# Changing an antibody Fv against an OmpA family protein

The target is an OmpA family protein from Cytophagales, possibly a single domain of it.

Target sequence: MVRILRDYPTVEILIGGHTDNQGDPALNLKLSEDRVNEVKKYLVSKGIDAKRLTTQGFGGTEPIASNDQEETRRFNRRVEFTITKK

Starting Fv, numbered sequentially along each chain (H: marks heavy-chain residues, L: light-chain residues, and target residues have no prefix): VH: EVQLVQSGAELKKPGESLKISCKASGYSFLVFRVVWVRQMPGEGLEWMGSIHLGRSDTRYSLSFEGRVTFSVDKSTTTAYLQWSSLKVSDSAIYYCARLLFPDSSGEDKAPWGQGTLVTVSS VL: DIVMTQSPSSLSASVGDRVTITCRASQSTNGLYNWYQQKPGKAPKVLIYAASSLASGIPSRFSGSGSGSHFTLTISSLQPEDFATYYCQEYNSNGRSTFGQGTKVEIK

Backbone model:
């Protein structure tokens, strides 16, 4: 990710945090926010301008796979990078 | 900060079509859902459904599935709510909203649009 | 979709009163619960998100609590500007949502 942001200096991204649906939904929202804020801090520490980086925790509200079985549920535990400006 | 600005009031007759808009401003709209909410005169809030602005996938409440269509124009960051044939019972205020949860940053991250009044009468 | 039932549907109270509004889901959910305030002619405003987190700019006399299928909004000392209608809302992991029917808080 760092190399891509350096190679394309006008790109801005949103760092989206996601959990599965297990456990406390409110705690999952906070954990997802904390994780993406840590990812942002890491990218800034590598010289990426903080103004290019937005974070959002989603908790378990945006699944991409079924939460019914661990085999599919694990894919919901993810960080997504979305280009918001080129 | 995201802002949601809705199109103006509509006066329509039964049987007419209608498309109302909800324009999102802000850098992050592609990762959020816009939720549509109906409020009939003197009544409470009803969730109609949602559309993800980036993926365009929809969720419809059972009460509204088949009765309305949600769409998005990504180039203008605008969500739409559409009827093919209005009924008098569609008379209501329609809100769009971002119902994702605000963080502790001190900015409103869960905005509501100002509402669009739709009046359907013969 | 689940059914969200608020209690009471309406109440009369005086400035300074402690007000409690409850919201029950028809079944336990893995959803996030919000509370909204709506005044006549205006869009709703979020007060509480994720069951108990106070939204930015909302006075600390508002608080939320609960888990599972039972949630509570409390106004510790009612103020003149708090006379409004209050809604709970559940947002679940399937991207679906439901509002409670509302609780109107009126001046006594």
């Amino acid at each position: 990710m760092v190399r891509i942001l350096r190679d394309y200096p006008t790109v801005e991204i949103l760092i989206g945090g996601h959990t599965d649906n297990q456990g406390d939904p409110a705690l999952n929202l906070k954990l997802s926010e904390d994780r993406v804020n840590e990812v942002k801090k890491y990218l800034v520490s590598k010289g990426i301008d903080a103004k290019r980086l937005t974070t959002q925790g989603f908790g378990g509200t945006e699944p991409i796979a079924s939460n019914d079985q661990e085999e599919t549920r694990r894919f919901n535990r993810r960080v997504e990078f979305t280009i918001t400006k080129k | 900060e995201v802002q949601l600005v809705q199109s103006g009031a509509e006066l329509k007759k039964p049987g007419e079509s209608l498309k109302i808009s909800c324009k999102a401003s802000g850098y992050s709209f592609l990762v959020f859902r816009v939720v549509w909410v109906r409020q009939m005169p003197g009544e409470g809030l009803e969730w109609m459904g949602s559309i993800h602005l980036g993926r365009s996938d929809t969720r419809y409440s059972l009460s509204f599935e088949g009765r309305v269509t949600f769409s998005v124009d990504k180039s203008t960051t605008t969500a739409y709510l559409q009827w093919s044939s209005l009924k008098v019972s569609d008379s209501a205020i329609y809100y769009c909203a971002r119902l994702l949860f605000p963080d502790s940053s001190g900015e409103d991250k869960a905005p509501w649009g100002q509402g669009t009044l739709v009046t359907v009468s013969s | 979709d689940i059914v969200m039932t608020q209690s009471p549907s309406s109440l009369s109270a005086s400035v300074g009163d402690r007000v409690t509004i409850t919201c029950r889901a028809s079944q336990s959910t893995n959803g996030l619960y919000n509370w909204y305030q709506q005044k006549p002619g205006k869009a709703p405003k979020v007060l509480i998100y994720a069951a108990s987190s106070l939204a930015s700019g909302i006075p600390s006399r508002f608080s939320g609590s609960g888990s599972g299928s039972h949630f509570t909004l409390t106004i510790s000392s009612l103020q003149p500007e708090d006379f409004a209608t209050y809604y709970c809302q559940e947002y679940n992991s399937n991207g679906r949502s439901t509002f409670g029917q509302g609780t109107k808080v009126e001046i006594k």

All structures and outcomes here are computed predictions, and none has been confirmed by experiment.

## Step 1: H:F32Y + H:D103E

With H:F32Y + H:D103E, the predicted interaction is essentially undisturbed. In CDR-H1, H:Phe32 rests against the target's Gln56 and Phe58. Tyrosine keeps both contacts and adds a hydrogen bond to Gln56. In CDR-H3, H:Glu103 only grazes Glu33, as the aspartate did. H:Ser104 also gains hydrogen bonding to Thr55, yet there is no net benefit. The starting design remains the parent, the best design so far, on which the next change is made.

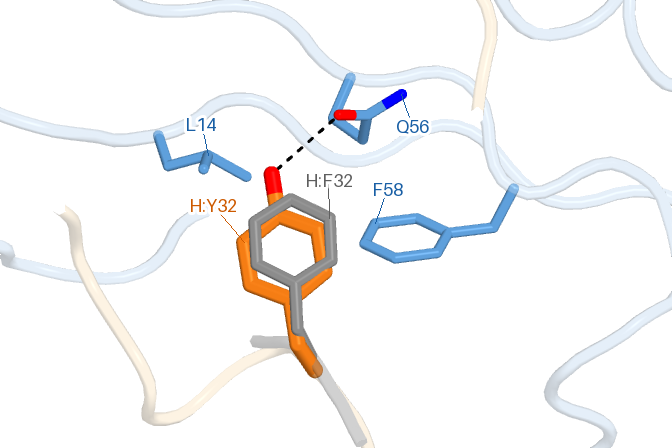
H:F32Y beside Leu14, Gln56 and Phe58, with the old side chain in gray, the new one in orange and target residues in blue. These views use one predicted model apiece and draw its polar contacts as dashes; some don't hold up in repeat predictions, and the text doesn't count them.

## Step 2: L:N92D

The L:N92D variant brings no predicted gain or loss. Neither asparagine nor aspartate at this CDR-L3 position holds a steady contact with the target, which probably explains why the added charge matters so little. Small gains elsewhere, such as L:Asn30 meeting Pro25, do not alter the result, and the parent stays.

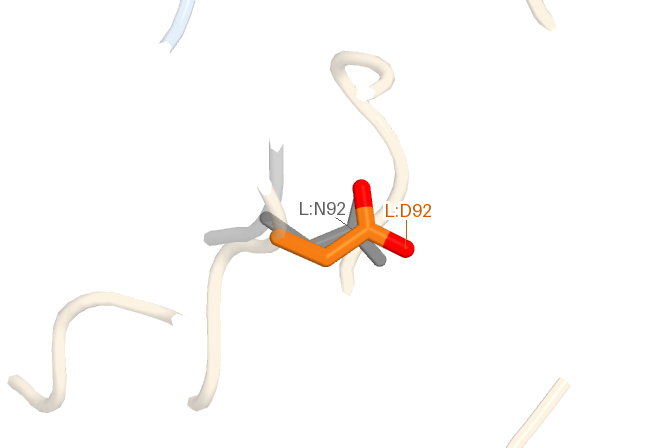
L:N92D, with no target residue near enough to be drawn.

## Step 3: L:L32Q + L:S93H

The L:L32Q + L:S93H variant is predicted to engage the target less strongly than the parent does. L:Leu32, in CDR-L1, packs against Pro25 and Thr61, whereas glutamine merely brushes Thr61. In CDR-L3, histidine settles against Asn21, Pro25 and Gly60, where L:Ser93 made only light contact. Losing the leucine's nonpolar packing is a plausible cause, but the two effects cannot be separated. Both changes are discarded.

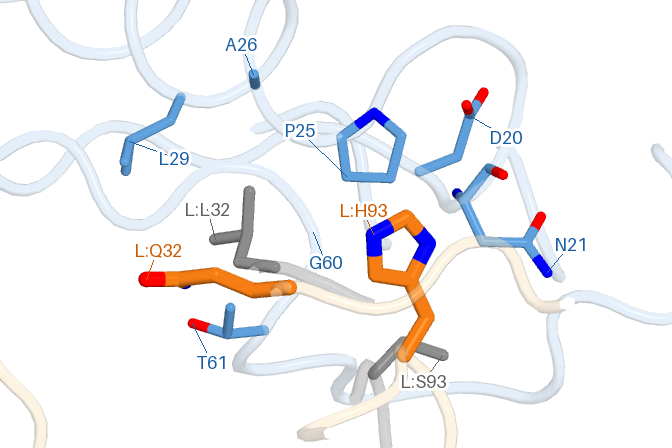
L:L32Q and L:S93H among Asp20, Asn21, Pro25, Ala26, Leu29, Gly60 and Thr61.

## Step 4: H:F32I

Predicted binding after H:F32I is weaker. Isoleucine loses the ring's contacts with Gln56 and Phe58 and finds no steady replacement. It is hydrophobic too, but shorter and branched near the backbone, so it probably cannot cover the same surface. Nearby H:Ser28 and H:Leu30 pick up Thr84 and Thr82, respectively, without making up the loss. Phenylalanine stays.

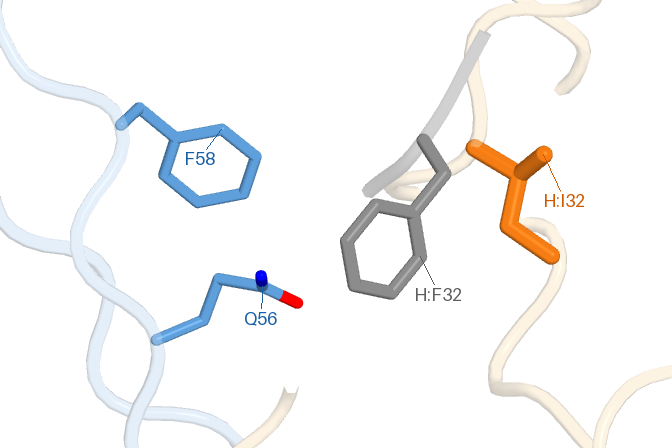
H:F32I next to Gln56 and Phe58.

## Step 5: H:Y27F + H:F101Y

Due to H:Y27F + H:F101Y, the modelled interaction is reinforced. In CDR-H3, H:Phe101 packs against Leu29 and Thr61. Tyrosine keeps these contacts, adds Phe58 and forms a hydrogen bond to Thr61. In CDR-H1, H:Tyr27 only skims Thr84, and phenylalanine makes no lasting contact. L:Asn30 also gains packing against Pro25 and a hydrogen bond to the Gly23 backbone.

The contacts suggest that H:Tyr101 is the main contributor, since its ring and hydroxyl suit a patch that is partly nonpolar and partly polar. Neither change is tested alone, however. Both are carried forward in the new parent.

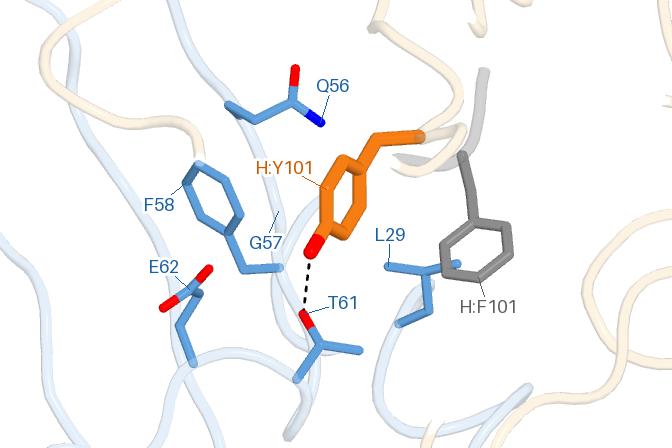
H:F101Y among Leu29, Gln56, Gly57, Phe58, Thr61 and Glu62.

## Step 6: H:F32L

The H:F32L variant is one to drop, as it is predicted to bind far worse. Like isoleucine, leucine fails to hold Gln56 and Phe58, and a new contact between L:Leu32 and Leu29 does not compensate. Since tyrosine preserves the packing and both aliphatic residues lose it, this site appears to need the reach and flat face of an aromatic ring.

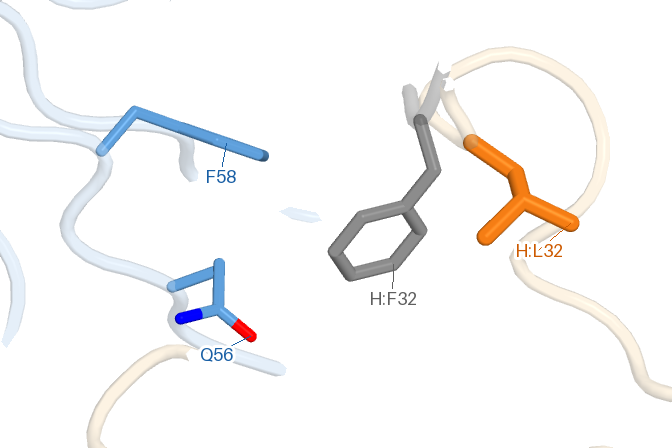
H:F32L alongside Gln56 and Phe58.

## Step 7: H:P102E + L:Y91D

The H:P102E + L:Y91D variant is expected to engage the target far less strongly than the parent does. In the parent, H:Pro102 of CDR-H3 lies against Leu29 and makes a backbone hydrogen bond to Gln56, while L:Tyr91 of CDR-L3 packs against Thr61. The variant cannot be placed on the target with confidence, so its contacts are unknown. Trading packing rings for carboxylates near Leu29 and Thr61 may be costly, but neither change can be singled out. The parent stays.

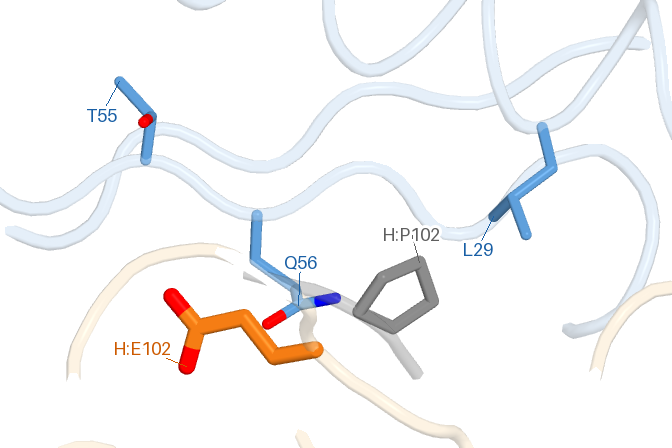
H:P102E near Leu29, Thr55 and Gln56.

## Step 8: H:L30R

Predicted binding after H:L30R is about the same. H:Leu30, in CDR-H1, has no steady partner on the target, and the longer arginine only just reaches Thr82 and Ile83. The position seems to lie at the rim of the interface, where a charged side chain can stay in water. The change is not kept.

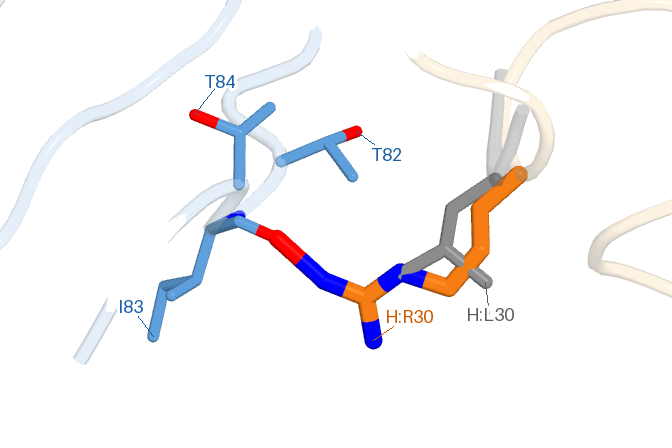
H:L30R near Thr82, Ile83 and Thr84.

## Step 9: L:N94R

With L:N94R, the computed interaction is much as before. L:Asn94, in CDR-L3, makes no regular contact, whereas arginine forms a salt bridge with Asp68. An exposed ion pair often earns little, because both charges already interact well with water, and that may be the case here. The parent keeps its asparagine.

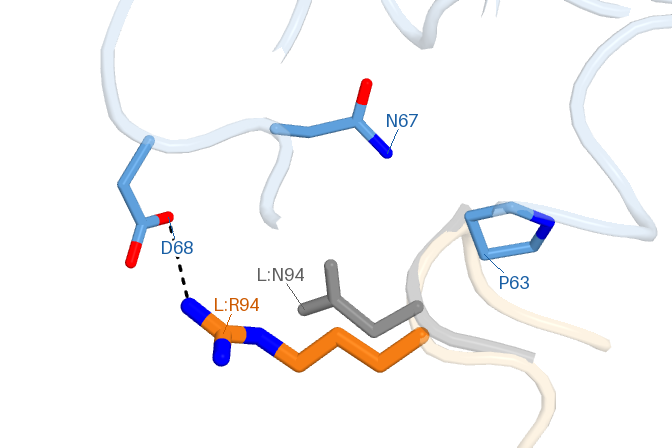
L:N94R with Pro63, Asn67 and Asp68.

## Step 10: H:F32L + L:S93L

The H:F32L + L:S93L variant is predicted to bind worse and is dropped. H:Leu32 again loses Gln56 and Phe58. L:Leu93 extends the serine's contact with Asn21 to Pro25, Gly60 and Thr61. Meanwhile, H:Tyr101 loses both its packing and its hydrogen bond with Thr61, and H:Pro102 loses its backbone hydrogen bond to Gln56. The setback is smaller than with H:F32L alone on the same parent, so L:Leu93 may soften it, though its effect with the ring in place is untested.

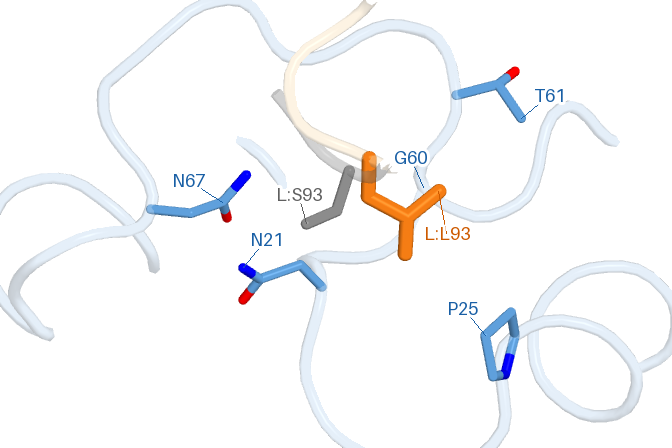
L:S93L among Asn21, Pro25, Gly60, Thr61 and Asn67.

## Step 11: L:L32F

The L:L32F variant is predicted to engage the target about as strongly as the parent does. In this parent, leucine packs against Pro25, and the larger phenylalanine also reaches Leu29 and Thr61. Neighbouring L:Asn30 gains contact with Asn21 but gives up Pro25 and its hydrogen bond to the Gly23 backbone. The gains and losses may simply cancel, and leucine is retained.

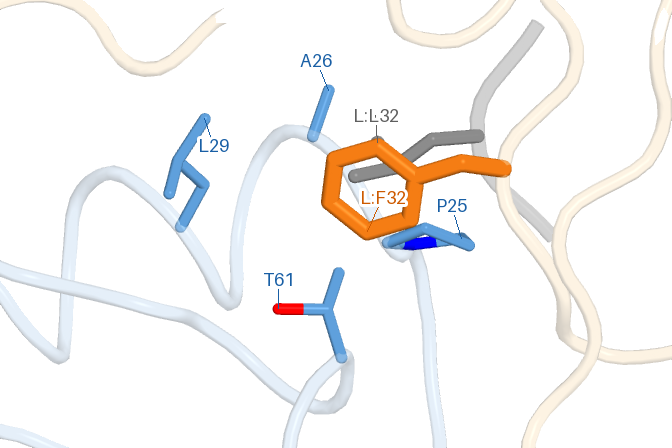
L:L32F facing Pro25, Ala26, Leu29 and Thr61.

## Step 12: H:Y101N

Modelled binding after H:Y101N is weaker. Tyrosine spans Leu29, Phe58 and Thr61 and hydrogen bonds to the threonine, while asparagine makes only glancing contact with Gln56. H:Arg33 also loses its packing against Glu62, and L:Asn30 lets go of Gly23 and Pro25. A small polar group apparently cannot replace a ring that fills this space, so tyrosine stays.

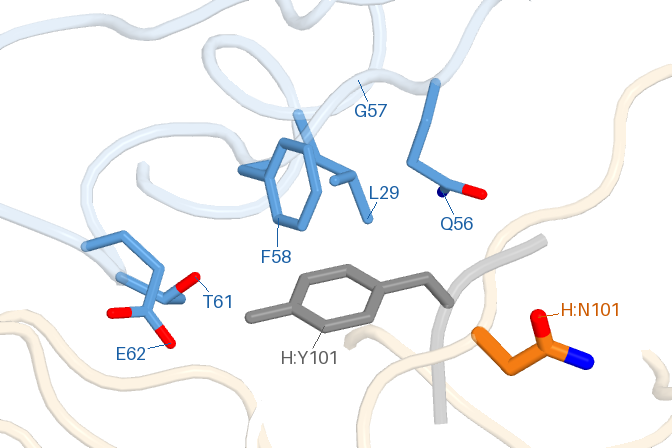
H:Y101N with Leu29, Gln56, Gly57, Phe58, Thr61 and Glu62.

## Step 13: H:V31A

Due to H:V31A, the predicted interaction is reinforced. H:Val31, in CDR-H1, packs against Leu14, Phe58 and Thr82. Alanine gives up Phe58 but keeps the other contacts, and the adjacent H:Phe32 now reaches Leu14 as well. A likely explanation is that the smaller side chain lets the loop sit more snugly against the target's strands, leaving room for the aromatic ring. This variant becomes the parent.

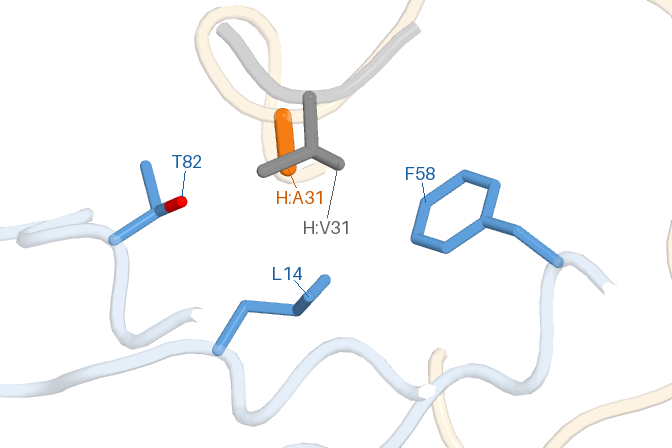
H:V31A against Leu14, Phe58 and Thr82.

## Step 14: H:Y101D

The H:Y101D variant is predicted to bind far worse and is set aside. Tyrosine here covers Leu29, Gln56, Phe58 and Thr61, with its hydrogen bond to Thr61, but aspartate holds none of them. H:Leu100 picks up Phe58, while H:Asp103 ends up close to the like-charged Glu33. H:Arg59 and L:Asn30 lose their hydrogen bonds to the backbone of Pro63 and Gly23, respectively. As with asparagine, the missing ring probably matters, and a negative charge near this largely nonpolar patch may add to the cost.

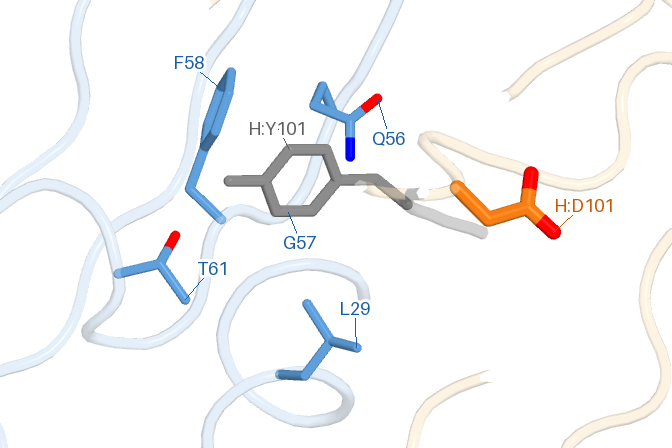
H:Y101D amid Leu29, Gln56, Gly57, Phe58 and Thr61.

## Step 15: H:R55P

The H:R55P variant is expected to engage the target less strongly than the parent does. H:Arg55, in CDR-H2, forms salt bridges with Glu62 and Glu80, although it also lies near the positive Arg78. Proline makes no steady contact, and L:Ser93 loses its backbone hydrogen bond to Asn67. The attraction to the glutamates seems to outweigh the repulsion from Arg78, though proline may also distort the loop. Arginine is retained.

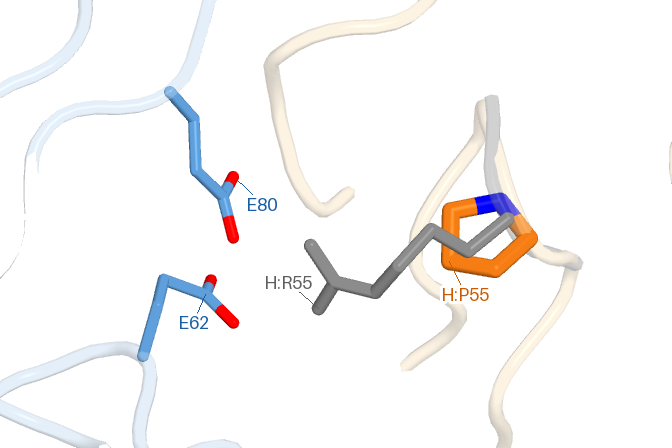
H:R55P beside Glu62 and Glu80.

## The resulting design: H:Y27F + H:V31A + H:F101Y

The best design overall is the one from step 13. It is predicted to bind far better than the starting Fv, and its modelled interface is of moderate confidence.

Final sequence: VH: EVQLVQSGAELKKPGESLKISCKASGFSFLAFRVVWVRQMPGEGLEWMGSIHLGRSDTRYSLSFEGRVTFSVDKSTTTAYLQWSSLKVSDSAIYYCARLLYPDSSGEDKAPWGQGTLVTVSS VL: DIVMTQSPSSLSASVGDRVTITCRASQSTNGLYNWYQQKPGKAPKVLIYAASSLASGIPSRFSGSGSGSHFTLTISSLQPEDFATYYCQEYNSNGRSTFGQGTKVEIK

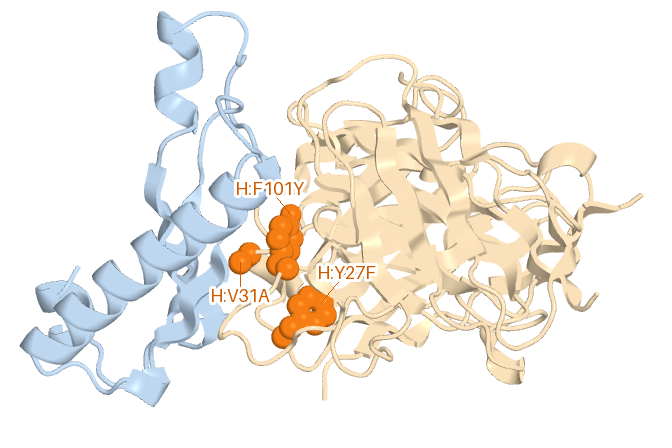
The whole final complex, with the target in pale blue, the binder in pale orange and the side chains that differ from the start as orange spheres.

## What this target wants from a binder

The predictions favor aromatic rings on either side of Gln56 and Phe58. H:Tyr101 also covers Leu29 and hydrogen bonds to Thr61, while H:Phe32 extends to Leu14. Tyrosine appears tolerable at H:32. Next to it, H:31 does better with alanine than with valine against Leu14 and Thr82.

They also favor a positive side chain at H:55, facing Glu62 and Glu80. H:Arg33 pairs with Glu62 too, although it is never varied. At L:32, either leucine or phenylalanine supplies nonpolar packing against Pro25. H:Pro102 and L:Tyr91 are best left in place, with the caveat that they are only tested together.

The changes to avoid are aliphatic residues at H:32, small polar or acidic residues at H:101, and proline at H:55. Adding charge at the periphery, at H:30, L:92 or L:94, brings no predicted benefit, even where a new salt bridge forms.